# Nanobody design against a PIN domain-containing protein from Actinomycetota

Target sequence: MKPARRRVVLDTNVYISAYGLGGKPAALMRAAILSEYTLITSPAILTEVADKLYEVLGFDDEHVRDVIRQIARVAEVVRPTDRVHILADDADNRVLECAVAGEADLIVSGDKHLLDLGAYESVRVARVAELLGEMRL

Starting nanobody, numbered sequentially like the target: QVQLQESGGGLVQPGGSLRLSCAASGDISNFYFMGWYRQSPGKQRELVATISRRGRRFHVYSVKGRFTISRENAKNAWYLQMNSLKPEDTGVYYCHARLGISDQSWGQGTQVTVSS

Predicted complex (target, then binder):
Amino acid sequence: MKPARRRVVLDTNVYISAYGLGGKPAALMRAAILSEYTLITSPAILTEVADKLYEVLGFDDEHVRDVIRQIARVAEVVRPTDRVHILADDADNRVLECAVAGEADLIVSGDKHLLDLGAYESVRVARVAELLGEMRL
Amino acid sequence: QVQLQESGGGLVQPGGSLRLSCAASGDISNFYFMGWYRQSPGKQRELVATISRRGRRFHVYSVKGRFTISRENAKNAWYLQMNSLKPEDTGVYYCHARLGISDQSWGQGTQVTVSS
Repeated sequence: MKPARRRVVLDTNVYISAYGLGGKPAALMRAAILSEYTLITSPAILTEVADKLYEVLGFDDEHVRDVIRQIARVAEVVRPTDRVHILADDADNRVLECAVAGEADLIVSGDKHLLDLGAYESVRVARVAELLGEMRL
Repeated sequence: QVQLQESGGGLVQPGGSLRLSCAASGDISNFYFMGWYRQSPGKQRELVATISRRGRRFHVYSVKGRFTISRENAKNAWYLQMNSLKPEDTGVYYCHARLGISDQSWGQGTQVTVSS
């Protein structure tokens, strides 16, 4: 019996590392495109990704739009109805509520506050390298 | 697929200038953007500057006003003019390009050393 594909939410900075540096974060994005796991996201996360691609990486508007369209075509986009307010950073709260609404198995992040939380409800927090190792990639 | 090659690195005194060049093996006119990264000993590779397909120039704060990115599509090349160099600018400089949304290419790097 094959295990079900993992349902994964990526923190915004994982996307920024993938498109800015490549490496292991880029490998996670390729795995999503190849349907090796189910990528979960939300409009709030996509908005923050778009803003940071423009502001941090210097992408122009057309490049940002093309990246967001690719993510949205690959990912399951959920629209959380319940707000989460347990962390000081609202962007991190948007990640938590996305993971709950999307019935995610895990959140992948390098952010200290999310990693220190460890888990939220049934959703585990892990680093990029941990997920790649678990997928034997 | 597309190969990138840096040139123009070297040893220079503080306050001096260098011009880095990146030559691409193919047509760059449709790349999403081109850029320069650098890596200092013991640190992660970091963004320095980019220029987009539409000509938007972006420079990180630490080099703004001192470094200028430019490109020449006819020569399949882009450049980093580095002025007022400081010892903290020392590192290996890599040219970088994004050919498609997820497709990127890196050069092998050129050493820049700023030392008296």

Nothing here was measured: all structures and outcomes are computed predictions.

## CDR2 and CDR3 contacts

Trial 1 mutated the binder's Ser52 to Pro and Ser102 to Asp. In the prediction, the pair appeared to compromise binding severely. Ser52, in CDR2, had hydrogen-bonded to the target's Asp60, and Ser102, in CDR3, to its Gln70. Proline removes a hydroxyl and constrains the loop, while aspartate adds charge near an acidic surface. Either could have been responsible, and the variant could not be placed reliably. The starting design remained the parent, the best design so far.

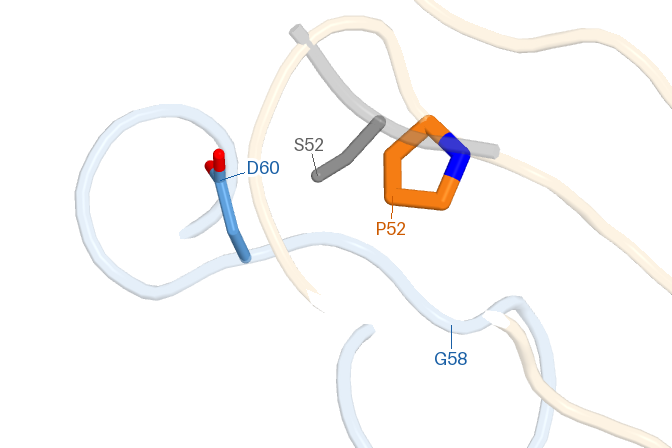
Ser52 to Pro near the target's Gly58 and Asp60, with the old side chain in gray, the new one in orange and target residues in blue. Throughout, dashed lines are the polar contacts of just the one model drawn; the discussion ignores those that don't recur across predictions.

Trial 2 mutated Ser102 to Asn, which likely won on predicted binding against the parent. Asparagine kept the hydrogen bond to the target's Gln70. Its longer, neutral amide may have met that partner more comfortably, although the contacts showed no clear cause for the gain. This variant became the parent.

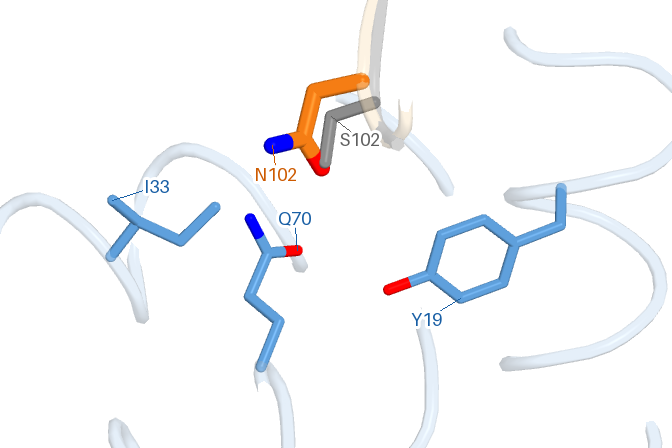
Ser102 to Asn with the target's Tyr19, Ile33 and Gln70.

Trial 3 combined Arg56 to Tyr with Phe58 to Met in CDR2. Together they appeared to strongly disfavor binding in the model. Arg56 had hydrogen-bonded to the target backbone at Tyr54, Gly58 and Phe59, while the binder's Phe58 lay against the target's Glu55, Val56 and Gly58. Tyrosine cannot reproduce arginine's array of donors, and methionine lacks a flat ring, so both were plausible losses. No dependable complex emerged, and both were dropped.

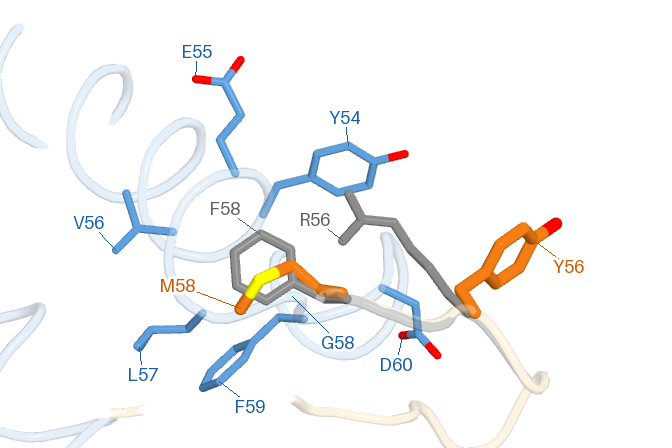
Arg56 to Tyr and Phe58 to Met, overlaid on the parent's pose beside target residues Tyr54 through Asp60.

## The surface from Leu57 to His63

Trial 4 mutated Phe33 to Ala in CDR1 and Thr50 to Leu in CDR2. With both in place, the binder roughly matched the parent in predicted binding. Alanine gave up the ring's packing against the target's Phe59 and His63, and Leu50, like threonine, only grazed the target's Leu57. The binder's Arg98 shifted its backbone hydrogen bond from the target's Tyr19 to Leu57, and its Gln104 gained bonds to the backbone of Ala18 and Tyr19. These may have offset the losses, which included Arg56's bond to the target's Tyr54. The parent was retained.

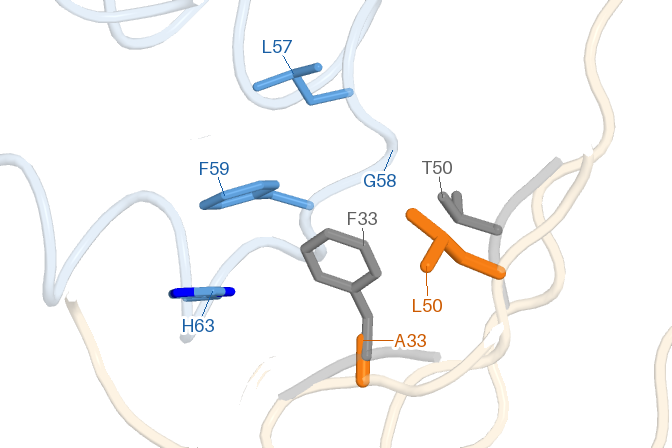
Phe33 to Ala and Thr50 to Leu with the target's Leu57, Gly58, Phe59 and His63.

Trial 5 mutated Phe33 to Arg and, in CDR2, Arg54 to Lys. Their joint effect on predicted binding was positive. Arg33 preserved the packing against the target's Phe59 and His63, and also reached Leu57, touching it and hydrogen-bonding to its backbone. Lys54 kept the salt bridge to the target's Glu62 and added packing there. This trial alone could not divide the credit, and both mutations were carried forward.

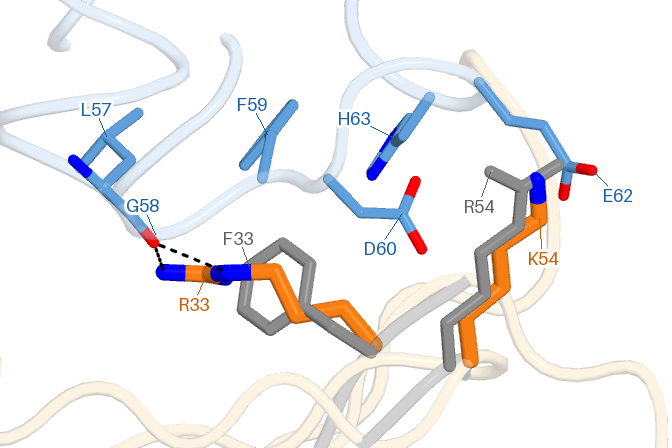
Phe33 to Arg and Arg54 to Lys with the target's Leu57 through Asp60, Glu62 and His63.

Trial 6 paired Ser52 to His with Gln104 to Arg in CDR3. The variant was predicted to be a far worse binder than the parent. Histidine put a ring where a small hydroxyl had met the target's Asp60, and arginine replaced an amide bonded to the backbone of the target's Leu21. Crowding at either site was possible, but without a trustworthy structure the two could not be separated. Neither was kept.

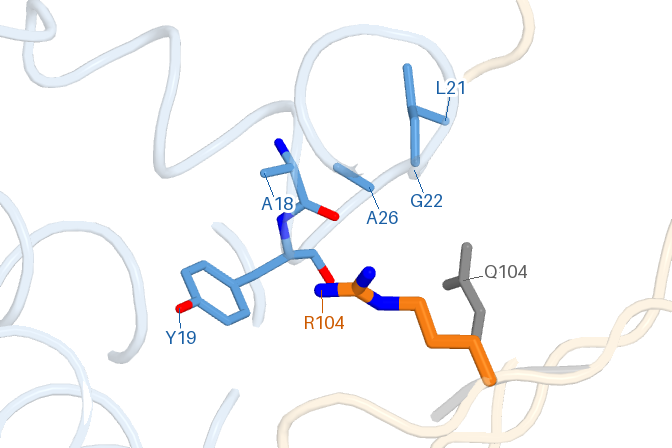
Gln104 to Arg, overlaid on the parent's pose near the target's Ala18, Tyr19, Leu21, Gly22 and Ala26.

## The acidic helix and the loop before it

Trial 7 mutated Tyr32 to Thr in CDR1 and Arg53 to His in CDR2. The modelled result was a large loss of binding, with no reliable placement. Tyr32 had rested on the target's His63 and Asp66 and hydrogen-bonded to the latter, while Arg53 formed a salt bridge with its Glu62. Threonine is much shorter than tyrosine and histidine is mostly uncharged, so both grips on this helix probably weakened. The parent stood.

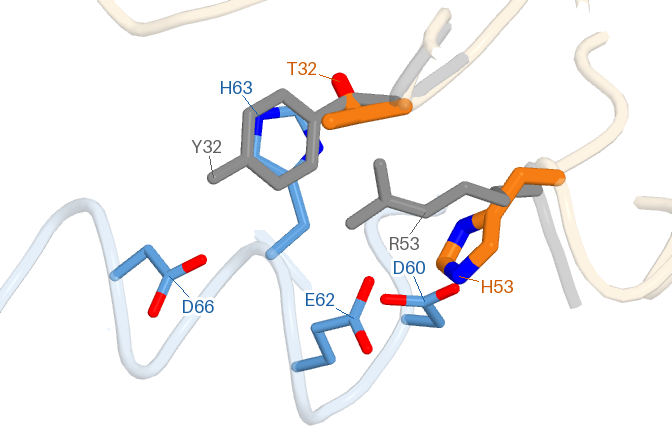
Tyr32 to Thr and Arg53 to His, overlaid on the parent's pose with the target's Asp60, Glu62, His63 and Asp66.

Trial 8 returned Lys54 to Arg, which likely tied with the parent on predicted binding. Lysine's salt bridge to the target's Glu62 gave way to glancing contact with Asp60 and Glu62. That bridge therefore seemed dispensable, and the gain in trial 5 probably owed more to Arg33. Lys54 stayed.

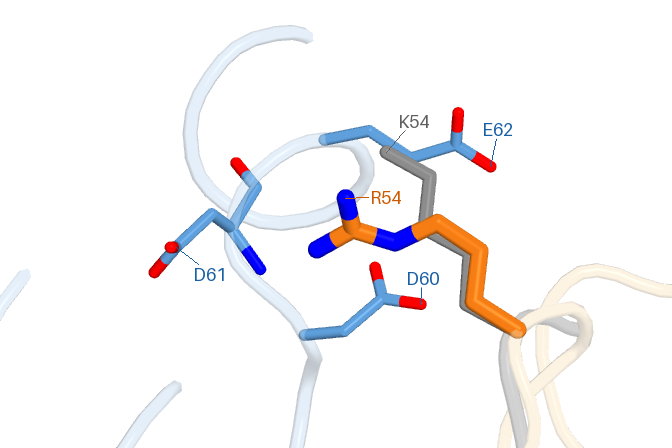
Lys54 to Arg with the target's Asp60, Asp61 and Glu62.

Trial 9 mutated Arg33 to Lys. Taken on its own, this appeared binding-neutral in the model. Lysine still lay against the target's Phe59 but lost its Leu57 and His63 contacts, and the binder's Arg56 let go of the target's Gly58. The tie suggested that Arg33's backbone hydrogen bond was not essential. Arg33 was retained.

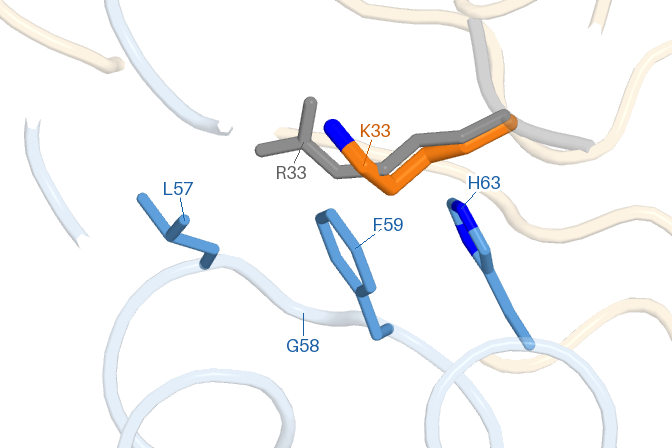
Arg33 to Lys with the target's Leu57, Gly58, Phe59 and His63.

Trial 10 mutated Ser52 to Leu. With leucine in place, the binder was predicted to underperform the parent by a wide margin. A bulky hydrocarbon replaced the hydroxyl bonded to the target's Asp60, and no convincing complex formed. The site probably needed a small, polar side chain, which would also fit trials 1 and 6. Serine stayed.

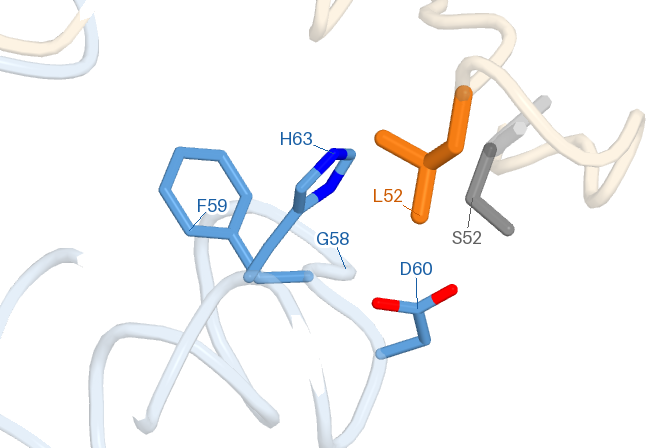
Ser52 to Leu with the target's Gly58, Phe59, Asp60 and His63.

Trial 11 mutated Arg33 to Val, and the effect on predicted binding was positive. Valine kept the packing on the target's Phe59 and His63 while releasing Leu57, whose backbone now bonded to the binder's Thr50. The binder's Arg98 gained hydrogen bonds to the target backbone at Ala18 and Gly20, although Tyr37, Arg56 and Phe58 on the binder each lost some packing. A compact side chain that still reached the target may have let its neighbors settle closer. This variant became the parent.

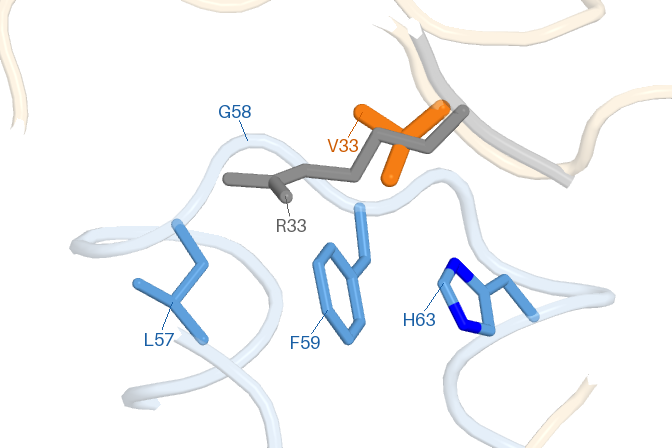
Arg33 to Val with the target's Leu57, Gly58, Phe59 and His63.

Trial 12 mutated Ser52 to Lys, giving a far worse predicted binder than the parent. Serine had been nestled against the target's Asp60, by now without a hydrogen bond. Lysine offered a complementary charge, yet the model could not dock the variant with confidence, suggesting that size mattered more than charge here. It was discarded.

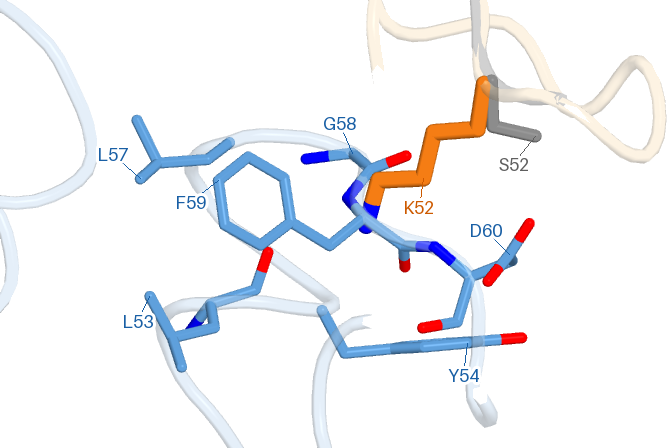
Ser52 to Lys, overlaid on the parent's pose with the target's Leu53, Tyr54 and Leu57 through Asp60.

Trial 13 mutated Thr50 to Ile, which appeared to compromise predicted binding badly. Isoleucine has no hydroxyl to continue the hydrogen bond to the backbone of the target's Leu57, and the complex became uncertain. Leucine had been tolerated in trial 4, but alongside Ala33 and before this bond existed, so the need for threonine probably depended on its neighbors. Thr50 was kept.

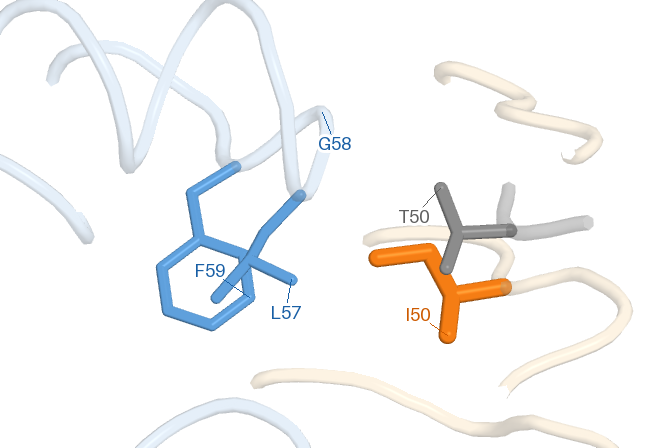
Thr50 to Ile with the target's Leu57, Gly58 and Phe59.

Trial 14 mutated Tyr32 to Asn, which likely lost heavily to the parent on predicted binding. No reliable arrangement was found. Asparagine can hydrogen-bond, but probably lacked the reach and ring surface that tyrosine brought to the target's His63 and Asp66, as threonine had in trial 7. Tyr32 stayed.

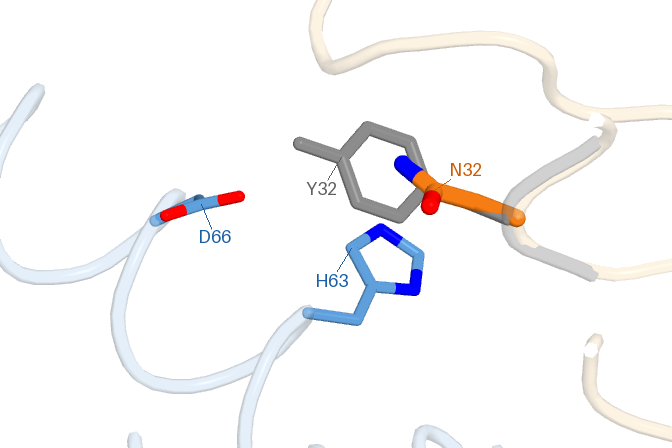
Tyr32 to Asn, overlaid on the parent's pose with the target's His63 and Asp66.

Trial 15 mutated Arg56 to Phe and Gln104 to Phe. The pair appeared to disfavor binding sharply, leaving the model without a credible complex. Gln104 had only brushed the target's Gly20, Leu21 and Gly22, whereas Arg56 bonded to its backbone at Tyr54, Gly58 and Phe59. Losing those bonds was the likelier cause, as in trial 3, but Arg56 was never mutated alone. Neither mutation was kept.

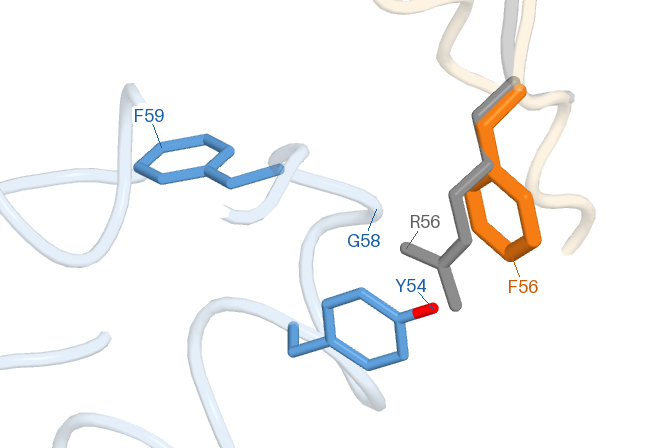
Arg56 to Phe, overlaid on the parent's pose with the target's Tyr54, Gly58 and Phe59.

## The whole interface

The best design came from trial 11 and differed from the start by Phe33 to Val, Arg54 to Lys and Ser102 to Asn. It was predicted to bind far better than the start, with a confidently modelled interface.

Final sequence: QVQLQESGGGLVQPGGSLRLSCAASGDISNFYVMGWYRQSPGKQRELVATISRKGRRFHVYSVKGRFTISRENAKNAWYLQMNSLKPEDTGVYYCHARLGINDQSWGQGTQVTVSS

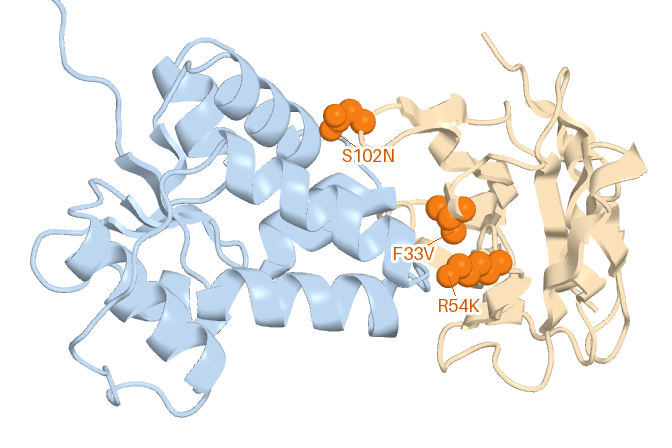
The final complex, with the target in pale blue, the binder in pale orange and side chains that differ from the start as orange spheres.

The predictions favored a binder that supplied hydrogen-bond donors to the target's exposed backbone. Arg56 and Thr50 served the stretch from the target's Tyr54 to Phe59, while Arg98 and Tyr37 served Ala18 to Leu21. Around these bonds, the binder's Leu47 covered the target's Leu57, Phe58 its Val56 and Gly58, Ile101 its Asp66 and Val67, and Arg45 and Trp106 its Leu21. Of these supporting residues, only Phe58 was varied.

On the acidic helix, the predictions favored tyrosine at binder position 32 and compact, nonpolar valine at 33. Basic residues suited 53 and 54, which finally paired with the target's Glu62 and Asp61, and either lysine or arginine served at 54. Asparagine was preferred at 102, although it had no steady contact in the final model.

The clearest things to avoid, by prediction, were a larger side chain at Ser52, even a positive one, a short replacement for Tyr32, and a nonpolar one for Thr50 once it bonded to the target. Aromatic replacements for Arg56 also fared badly, though only paired mutations supported that warning.